The starting design was a 67-residue minibinder modelled against a PID domain-containing protein from Euteleosteomorpha.

Target sequence: MPENWTDTRETLLEGMVFQLKYLGVTLVEQPKGEELSAAAVKRIVATAKASGKKLQKVTLKVSPRGIILYDYASNQLIENISIYRISYCTADKMHDKVFAYIAQSQQNETLECHAYLCTKRKVAQAVTLTVAQAFRVAFEFWQAAKEGTHGHPG

Starting design: SEEEEFRQRLEEIFDEIDELFEELARALAREDENSEGPAEEAEELIQRLLELYQEVFSEFFRFFLRQ

Backbone model:
């Protein structure tokens, strides 16, 4: 029952947090695509396994402004990814505990796929839906701002 | 205009998304009443929602990252 949308919206405005493990990043040549993201996730997972290192625990915070990452142990800011730089977000079908997104780098406009390991498939789906709802709230804010500035033609 | 096209496309997508959430709510209500109801129906609706949101991501990126 969608009666929880108001509660979800309020929580999202404050920022919904998830405790995930960072798998890594790889470059991609296109801003979206299931096959592209699946291939990127496969490369990231293979690299992480080959390294043998423990995955970094992170707090991933989702709000209508985008995704903020903190190191779990130190609570130090790792990165702030504006929602306008995120072009694709998915729960991977092959590695179904993996949440991933494609974002344009702020520094050089390259496209990067970032992947995170969740504890369960349903968590990966929940993170993806939460990011999706963040886009809905951002759209609502954009619409409200346009109404508030009505009558100012370019 | 580009803004009007963006707004119209997003409103249409979100209307479809709203319909899917209503369908999901009904599926979850049947599951609660039957306890062994169609969890598969709810999963399929979640997958449909995720696919529609791919269009939202694409439209946002196209509109806001244009020069």
């Amino acid at each position: 029952m969608p009666e929880n949308w108001t509660d979800t919206r309020e929580t999202l405005l404050e920022g919904m947090v998830f405790q995930l493990k960072y798998l890594g990043v790889t470059l991609v040549e296109q801003p979206k695509g299931e096959e592209l993201s699946a291939a990127a996730v496969k490369r990231i997972v293979a690299t992480a396994k080959a390294s043998g290192k423990k995955l970094q625990k992170v707090t991933l915070k989702v709000s209508p402004r985008g995704i903020i990452l903190y190191d779990y142990a130190s609570n130090q800011l790792i990165e702030n990814i504006s929602i306008y730089r995120i072009s694709y977000c998915t729960a991977d079908k092959m590695h179904d505990k993996v949440f991933a997104y494609i974002a344009q780098s702020q520094q050089n406009e390259t496209l990067e796929c970032h992947a995170y390991l969740c504890t369960k498939r349903k968590v990966a789906q929940a993170v993806t839906l939460t990011v999706a709802q963040a886009f809905r709230v951002a759209f609502e804010f954009w619409q409200a701002a346009k109404e508030g500035t009505h009558g100012h033609p370019g | 205009s580009e803004e009007e096209e963006f707004r119209q496309r997003l409103e249409e997508i979100f209307d479809e998304i709203d319909e899917l959430f209503e369908e999901l709510a009904r599926a979850l209500a049947r599951e609660d009443e039957n306890s062994e109801g169609p969890a598969e129906e709810a999963e399929e609706l979640i997958q449909r929602l995720l696919e529609l949101y791919q269009e939202v991501f694409s439209e946002f990126f196209r509109f806001f990252l244009r020069q």

The binder lay against the target with two helices. Along helix 1, F6, L10 and F14 covered target F139, F6 also met target W142, and E3 and D18 formed salt bridges with target K146 and R136. Helix 2 ran from a salt bridge between E43 and target R121, past target L129, A132 and F135, to target Y84, with F57 and F61 beside the strand carrying target S87 to C89.

All structures and binding outcomes here were computed rather than measured. Each trial mutated the parent, meaning the best design up to that point.

## Trial 1: F21Y and F61Y

The F21Y/F61Y variant was predicted to bind more tightly than the starting design and became the parent. Y21 brushed target L129 as well as Q133, which F21 had already grazed, while Y61 kept the old contacts with target P31 and S87. Each mutation added a hydroxyl to an aromatic ring, but the contacts changed too little to explain the gain or assign it to either.

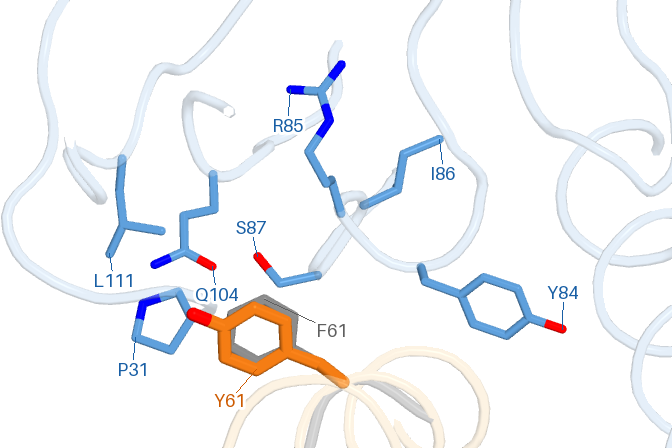
F61Y near target P31, S87 and Q104, with the old side chain gray, the new one orange and target residues blue. Only one of the repeated predictions is pictured each time, with dashes for its possible hydrogen bonds; some don't hold up in repeat predictions, and the text doesn't count them.

## Trial 2: E11Q, E43K and F60N

The binder bearing E11Q, E43K and F60N engaged the target far less tightly than the parent in the model. Q11 lost contact with target F139 and Q143, and the charge reversal at 43 removed the salt bridge to target R121. N60 hydrogen-bonded to the backbone of target I86 and still met F135, but gave up Y84, A138 and F139. Any of these losses could have contributed.

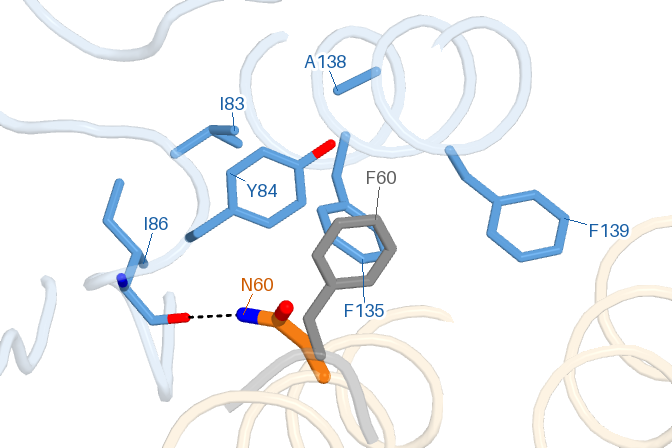
F60N among target Y84, I86, F135, A138 and F139.

## Trial 3: L10F

For the binder carrying L10F, predicted association was strongly disfavored relative to the parent. F10 lay against target F139 as leucine had, but binder F14 and F60 both lost contact with that ring. The bulky, rigid side chain probably crowded its neighbors, and new helix 2 contacts with target I83, Y84 and R85 did not compensate.

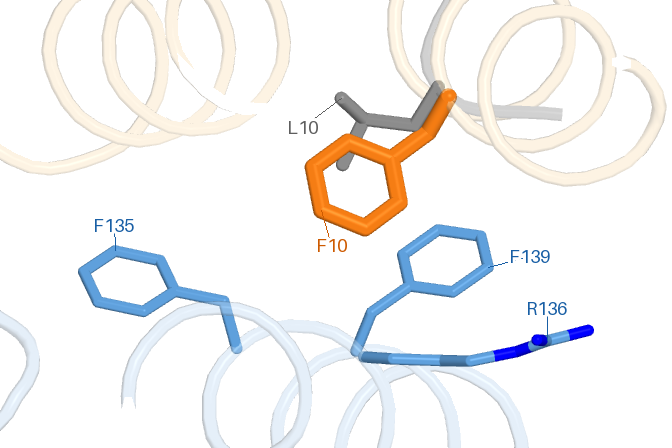
L10F beside target F135, R136 and F139.

## Trial 4: V56F

The V56F variant was expected to bind far less tightly than the parent. V56 had only grazed target F135, and with phenylalanine there the complex could not be modelled reliably. A light contact need not mean spare room, and the ring may simply have been too large.

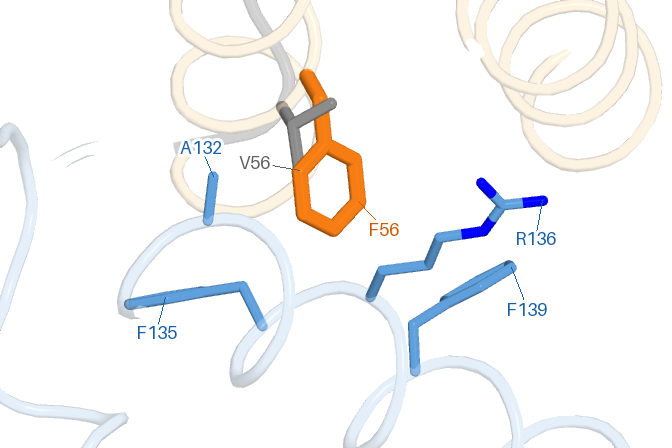
V56F near target A132, F135 and F139.

## Trial 5: Y53R and F64V

The binder bearing Y53R and F64V was predicted to engage the target much less tightly than the parent. Y53 had rested on target L129 and A132; R53 left L129, formed a salt bridge with target E34 and hydrogen-bonded to Y88 and the C89 backbone. V64 lost target W142 and scarcely reached Y84. The binder shifted, and its E3 and R7 also left W142, so the new polar contacts may have come at the expense of the overall fit.

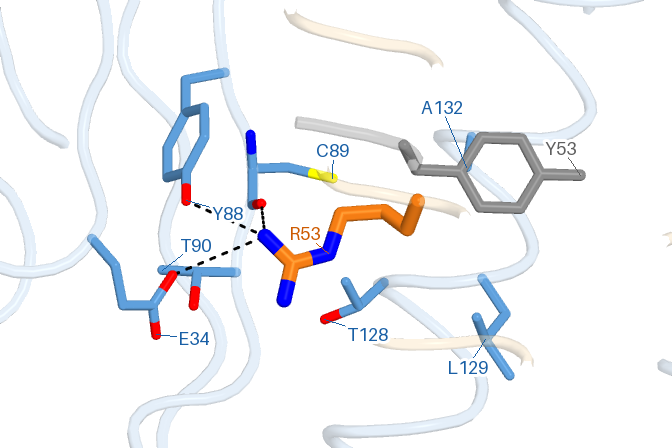
Y53R among target E34, Y88, C89, T128 and A132.

## Trial 6: F6L

With F6L, computed association was strongly disfavored relative to the parent. F6 had bridged target F139 and W142, whereas L6 held neither steadily. Binder R7 also moved from W142 toward F139 and Q143. Hydrophobicity alone was apparently insufficient here, and the reach and flat face of the ring seemed to matter.

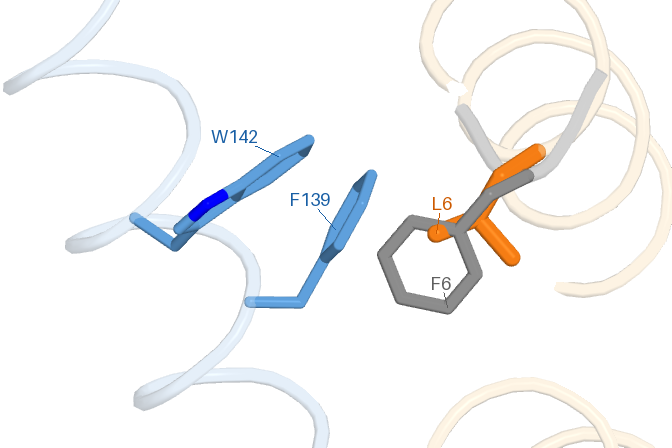
F6L beside target F139 and W142.

## Trial 7: Q47T and F57G

The Q47T/F57G variant was predicted to bind far more weakly than the parent. Position 47, in the binder's helix 2, lost only a faint contact with target Q125. F57 had lain against target Y88, C89, A132 and F135, while G57 merely brushed I86, S87 and F135. Despite a new backbone hydrogen bond between binder S58 and target S87, glycine probably left the site underfilled and the helix less stable.

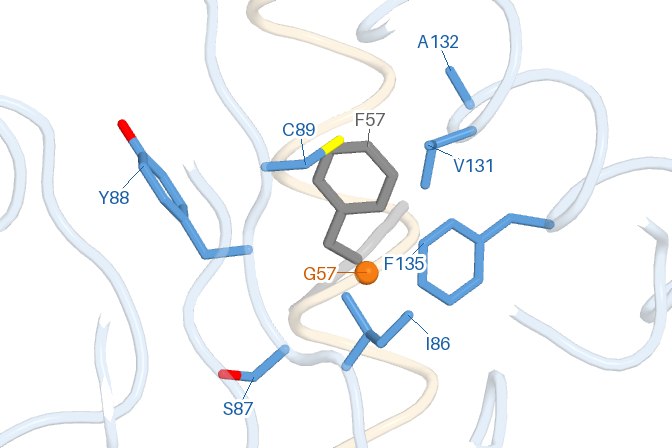
F57G among target I86, S87, Y88, C89 and F135.

## Trial 8: F14Y and S58D

The binder bearing F14Y and S58D engaged the target less tightly than the parent in the prediction. Y14 kept target R136 and F139 and added a hydrogen bond to the R136 backbone, while D58 replaced a hydrogen bond to target K32 with a salt bridge. Binder F60 lost target A138, but otherwise the contacts did not explain the decline. New polar bonds may fail to repay the cost of shedding water.

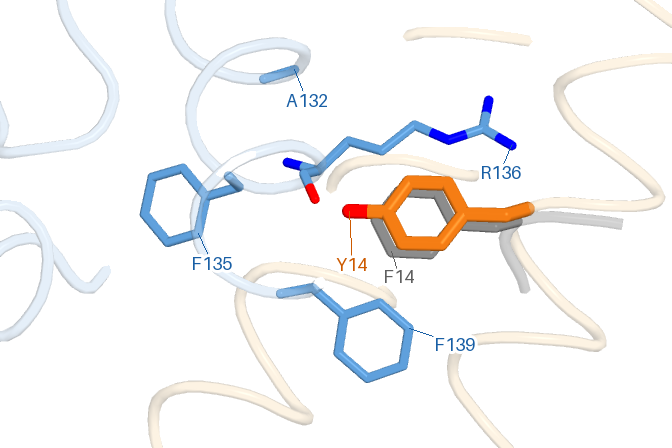
F14Y beside target R136 and F139.

## Trial 9: L50P and L65A

For the binder carrying L50P and L65A, predicted association was on par with the parent, which was retained. P50 gave up target T128 and L129, A65 gave up target Q104, and the salt bridge from binder E43 to target R121 disappeared. These contacts seemed dispensable, although the tolerance of proline, which usually disrupts a helix, was surprising.

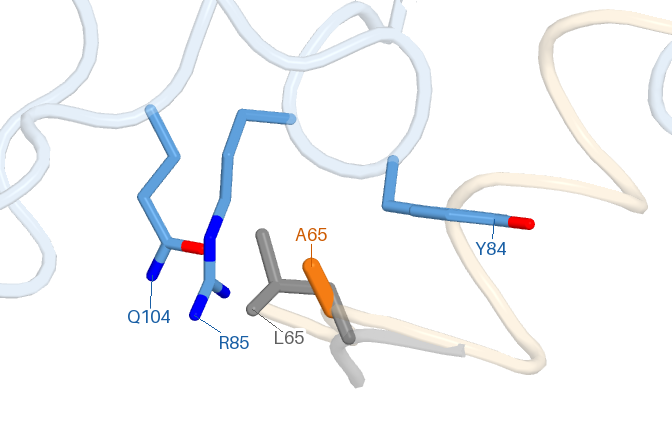
L65A near target Y84, R85 and Q104.

## Trial 10: R7Y, L50I and Y53V

The R7Y/L50I/Y53V variant was expected to bind much less tightly than the parent. Y7 met target F139 and Q143 instead of W142, I50 moved from target T128 and L129 to Q125, and V53 kept target L129 and A132. Binder E11 lost its hydrogen bond to target Q143. The rearrangement around position 7 was one plausible cause, but no mutation was isolated.

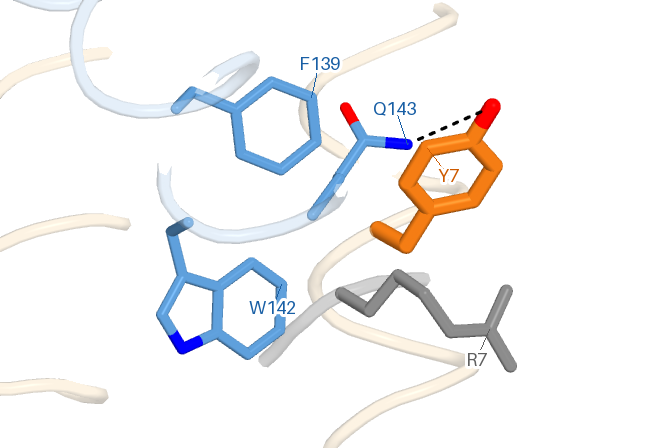
R7Y beside target F139, W142 and Q143.

## Trial 11: D18N and F60Y

The binder bearing D18N and F60Y was modelled as engaging the target far less tightly than the parent. N18 reduced the salt bridge with target R136 to a hydrogen bond. Y60 kept target Y84 and F135 but lost A138 and F139, as N60 had. This suggested that a polar group suits that hydrophobic site poorly, though the lost charge at 18 could also have mattered.

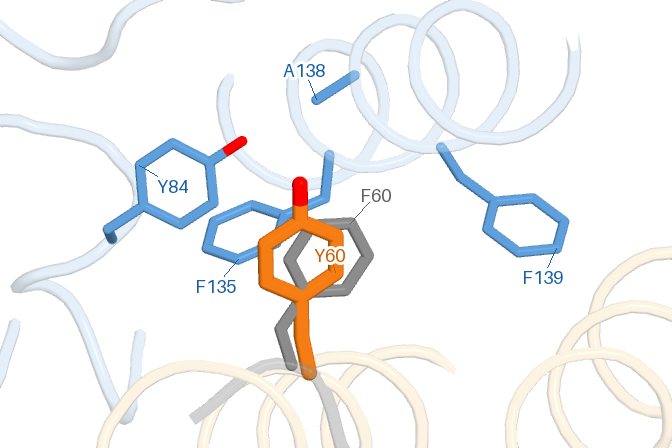
F60Y among target Y84, F135, A138 and F139.

## Trial 12: F6V and L50Y

With F6V and L50Y, predicted association was strongly disfavored relative to the parent. No dependable placement of the binder emerged, so new contacts could not be read. Since leucine at 6 had already lost target F139 and W142, the smaller valine was a likely cause, although tyrosine might also have crowded target T128 and L129.

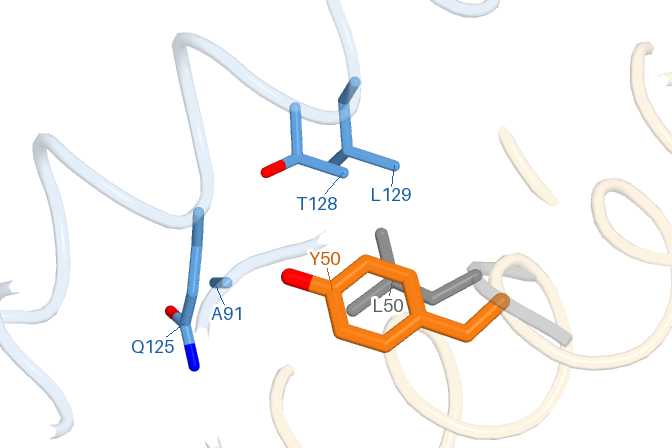
L50Y near target Q125, T128 and L129.

## Trial 13: F57T

The F57T variant was predicted to bind more tightly than the parent and replaced it. T57 kept target Y88 and F135, gave up C89 and A132, and gained I86 and S87. Binder Q54 added a hydrogen bond to target Y88, and Y61 shifted from target P31 toward R85. A compact side chain may have let helix 2 settle against the target strand while still providing the packing that glycine could not.

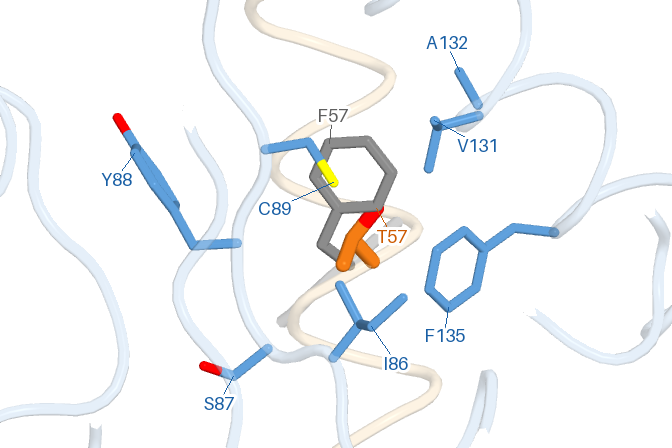
F57T among target I86, S87, Y88 and F135.

## Trial 14: L10M

The binder bearing L10M was predicted to engage the target about as tightly as the parent, and the mutation was not kept. M10 met target F139 just as leucine had, and binder Y61 gained a hydrogen bond to target Q104. Flexible methionine presumably fitted a space that rigid phenylalanine had crowded.

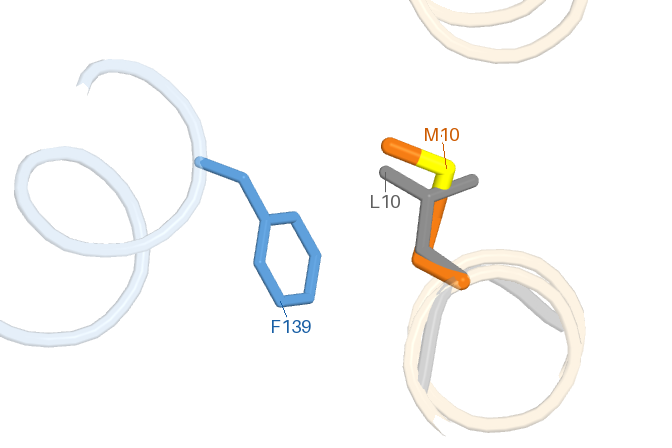
L10M beside target F139.

## Trial 15: L10Y and Y61A

For the binder carrying L10Y and Y61A, computed association was strongly disfavored relative to the parent, and the model found no trustworthy arrangement of the complex. Y10 probably repeated the crowding inferred for F10 near target F139, while A61 removed a ring that had covered target R85, I86 and S87. Their effects could not be separated.

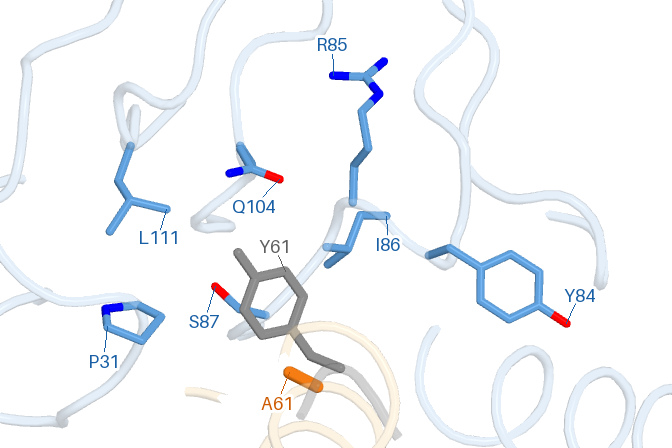
Y61A near target R85, I86, S87 and Q104.

## Trial 16: E3S, E11K and F14Y

The E3S/E11K/F14Y variant was expected to bind far less tightly than the parent. S3 kept target W142 but lost the salt bridge to K146, and K11 lost the hydrogen bond to target Q143 and only skimmed F139. Y14 again bonded to the backbone of target R136. Removing two acids beside a helix bearing target R136 and K146 probably worsened the electrostatic match, though F14Y may have shared responsibility.

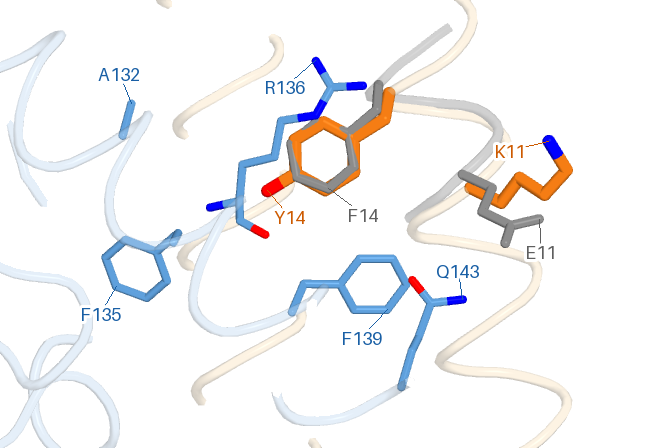
F14Y and E11K beside target R136, F139 and Q143.

## Trial 17: E3D

The binder bearing E3D engaged the target as tightly as the parent in the model, and the parent was retained. D3 preserved both the contact with target W142 and the salt bridge to K146. The shorter acid apparently reached far enough to do the same job.

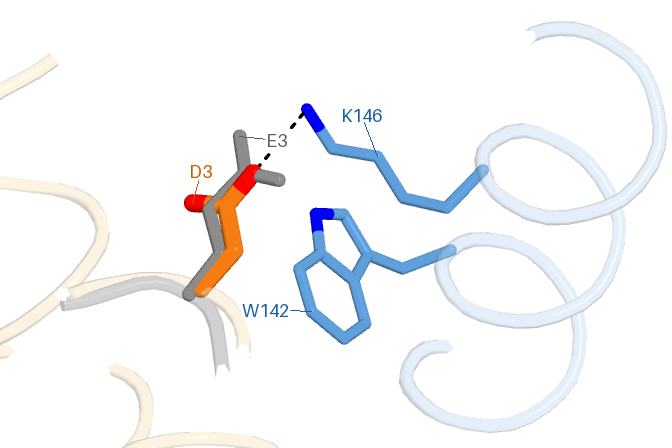
E3D beside target W142 and K146.

## Trial 18: E3D, E43D and Y53A

For the binder carrying E3D, E43D and Y53A, predicted association was favored over the parent, and all three mutations were carried forward. D3 behaved as before, while D43 exchanged target R121 and Q125 for a salt bridge with K122. A53 lost the tyrosine's hydrogen bond to target Q133 and only lightly touched L129 and A132, yet binder I46 and L50 gained target Q125, and V56 gained A132. Removing the ring may have let helix 2 lie closer. Because E3D alone had been neutral, the gain probably involved one or both of the other mutations.

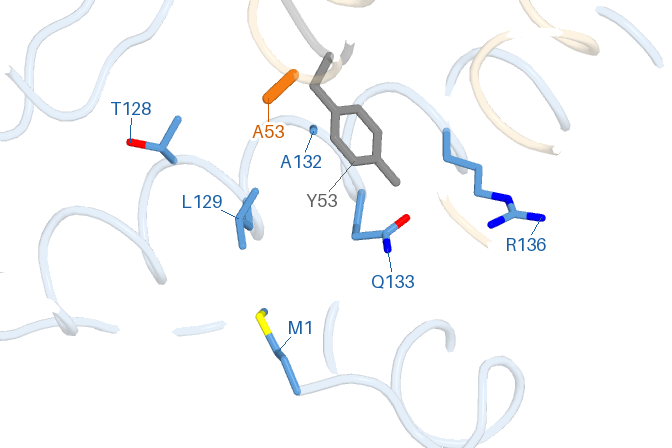
Y53A near target T128, L129, A132 and Q133.

## Trial 19: R62E and F64A

The R62E/F64A variant was predicted to bind about as well as the parent and was not adopted. R62 had made no lasting contact, whereas E62 formed a salt bridge with target K32. A64 kept target Y84 but lost W142, and binder F60 gained target F139. The changes may have offset each other, or each may have mattered little.

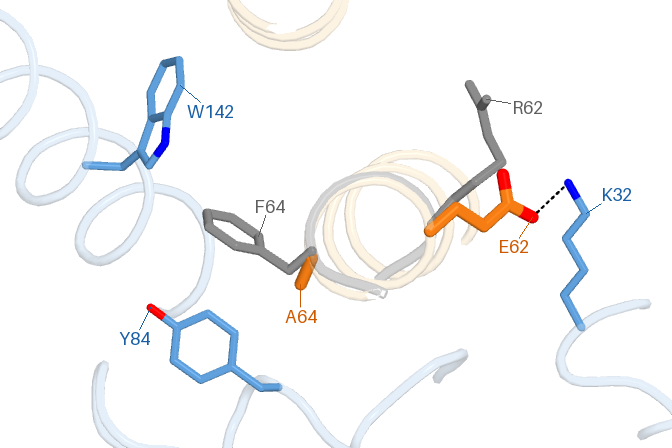
F64A and R62E near target K32, Y84 and W142.

## The final design and the target's preferences

The best design was the one from trial 18, carrying E3D, F21Y, E43D, Y53A, F57T and F61Y. Its interface was modelled with confidence, and it was predicted to bind far more tightly than the starting design.

Final design: SEDEEFRQRLEEIFDEIDELYEELARALAREDENSEGPAEEADELIQRLLELAQEVTSEFYRFFLRQ

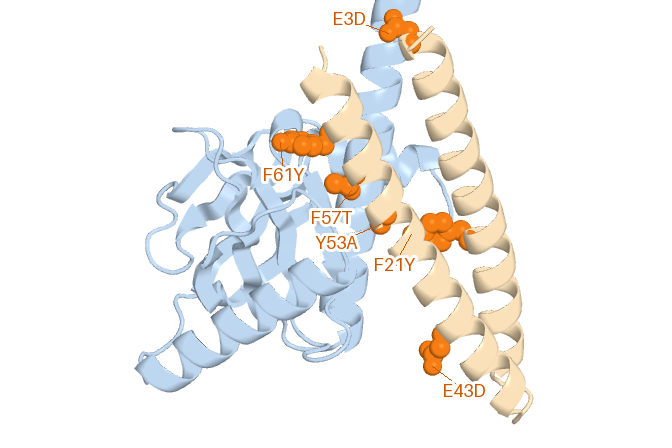
The whole final complex, with the target pale blue, the binder pale orange and side chains that differ from the start as orange spheres.

On helix 1, the predictions favored close hydrophobic packing around target F139 and W142, with phenylalanine at binder position 6 and leucine or methionine, rather than a ring, at 10. Evidence from combined mutations also supported keeping F14, E11 by target Q143, and acids at 3 and 18 facing target K146 and R136.

On helix 2, they favored compact side chains along the middle: threonine at 57 against target I86 to Y88 and F135, valine at 56 and, less certainly, alanine at 53. The best design also had an acid at 43 near target K122, F60 against target Y84, F135 and A138, and Y61 along target R85 to S87. Binder positions 50, 62, 64 and 65 tolerated some changes.

The changes to avoid were shrinking F6, placing a ring at 10 or 56, and probably putting glycine at 57 or a polar group at 60. Added hydrogen bonds and salt bridges did not reliably improve predicted binding, which seemed to depend more on how well both helices fitted the surface.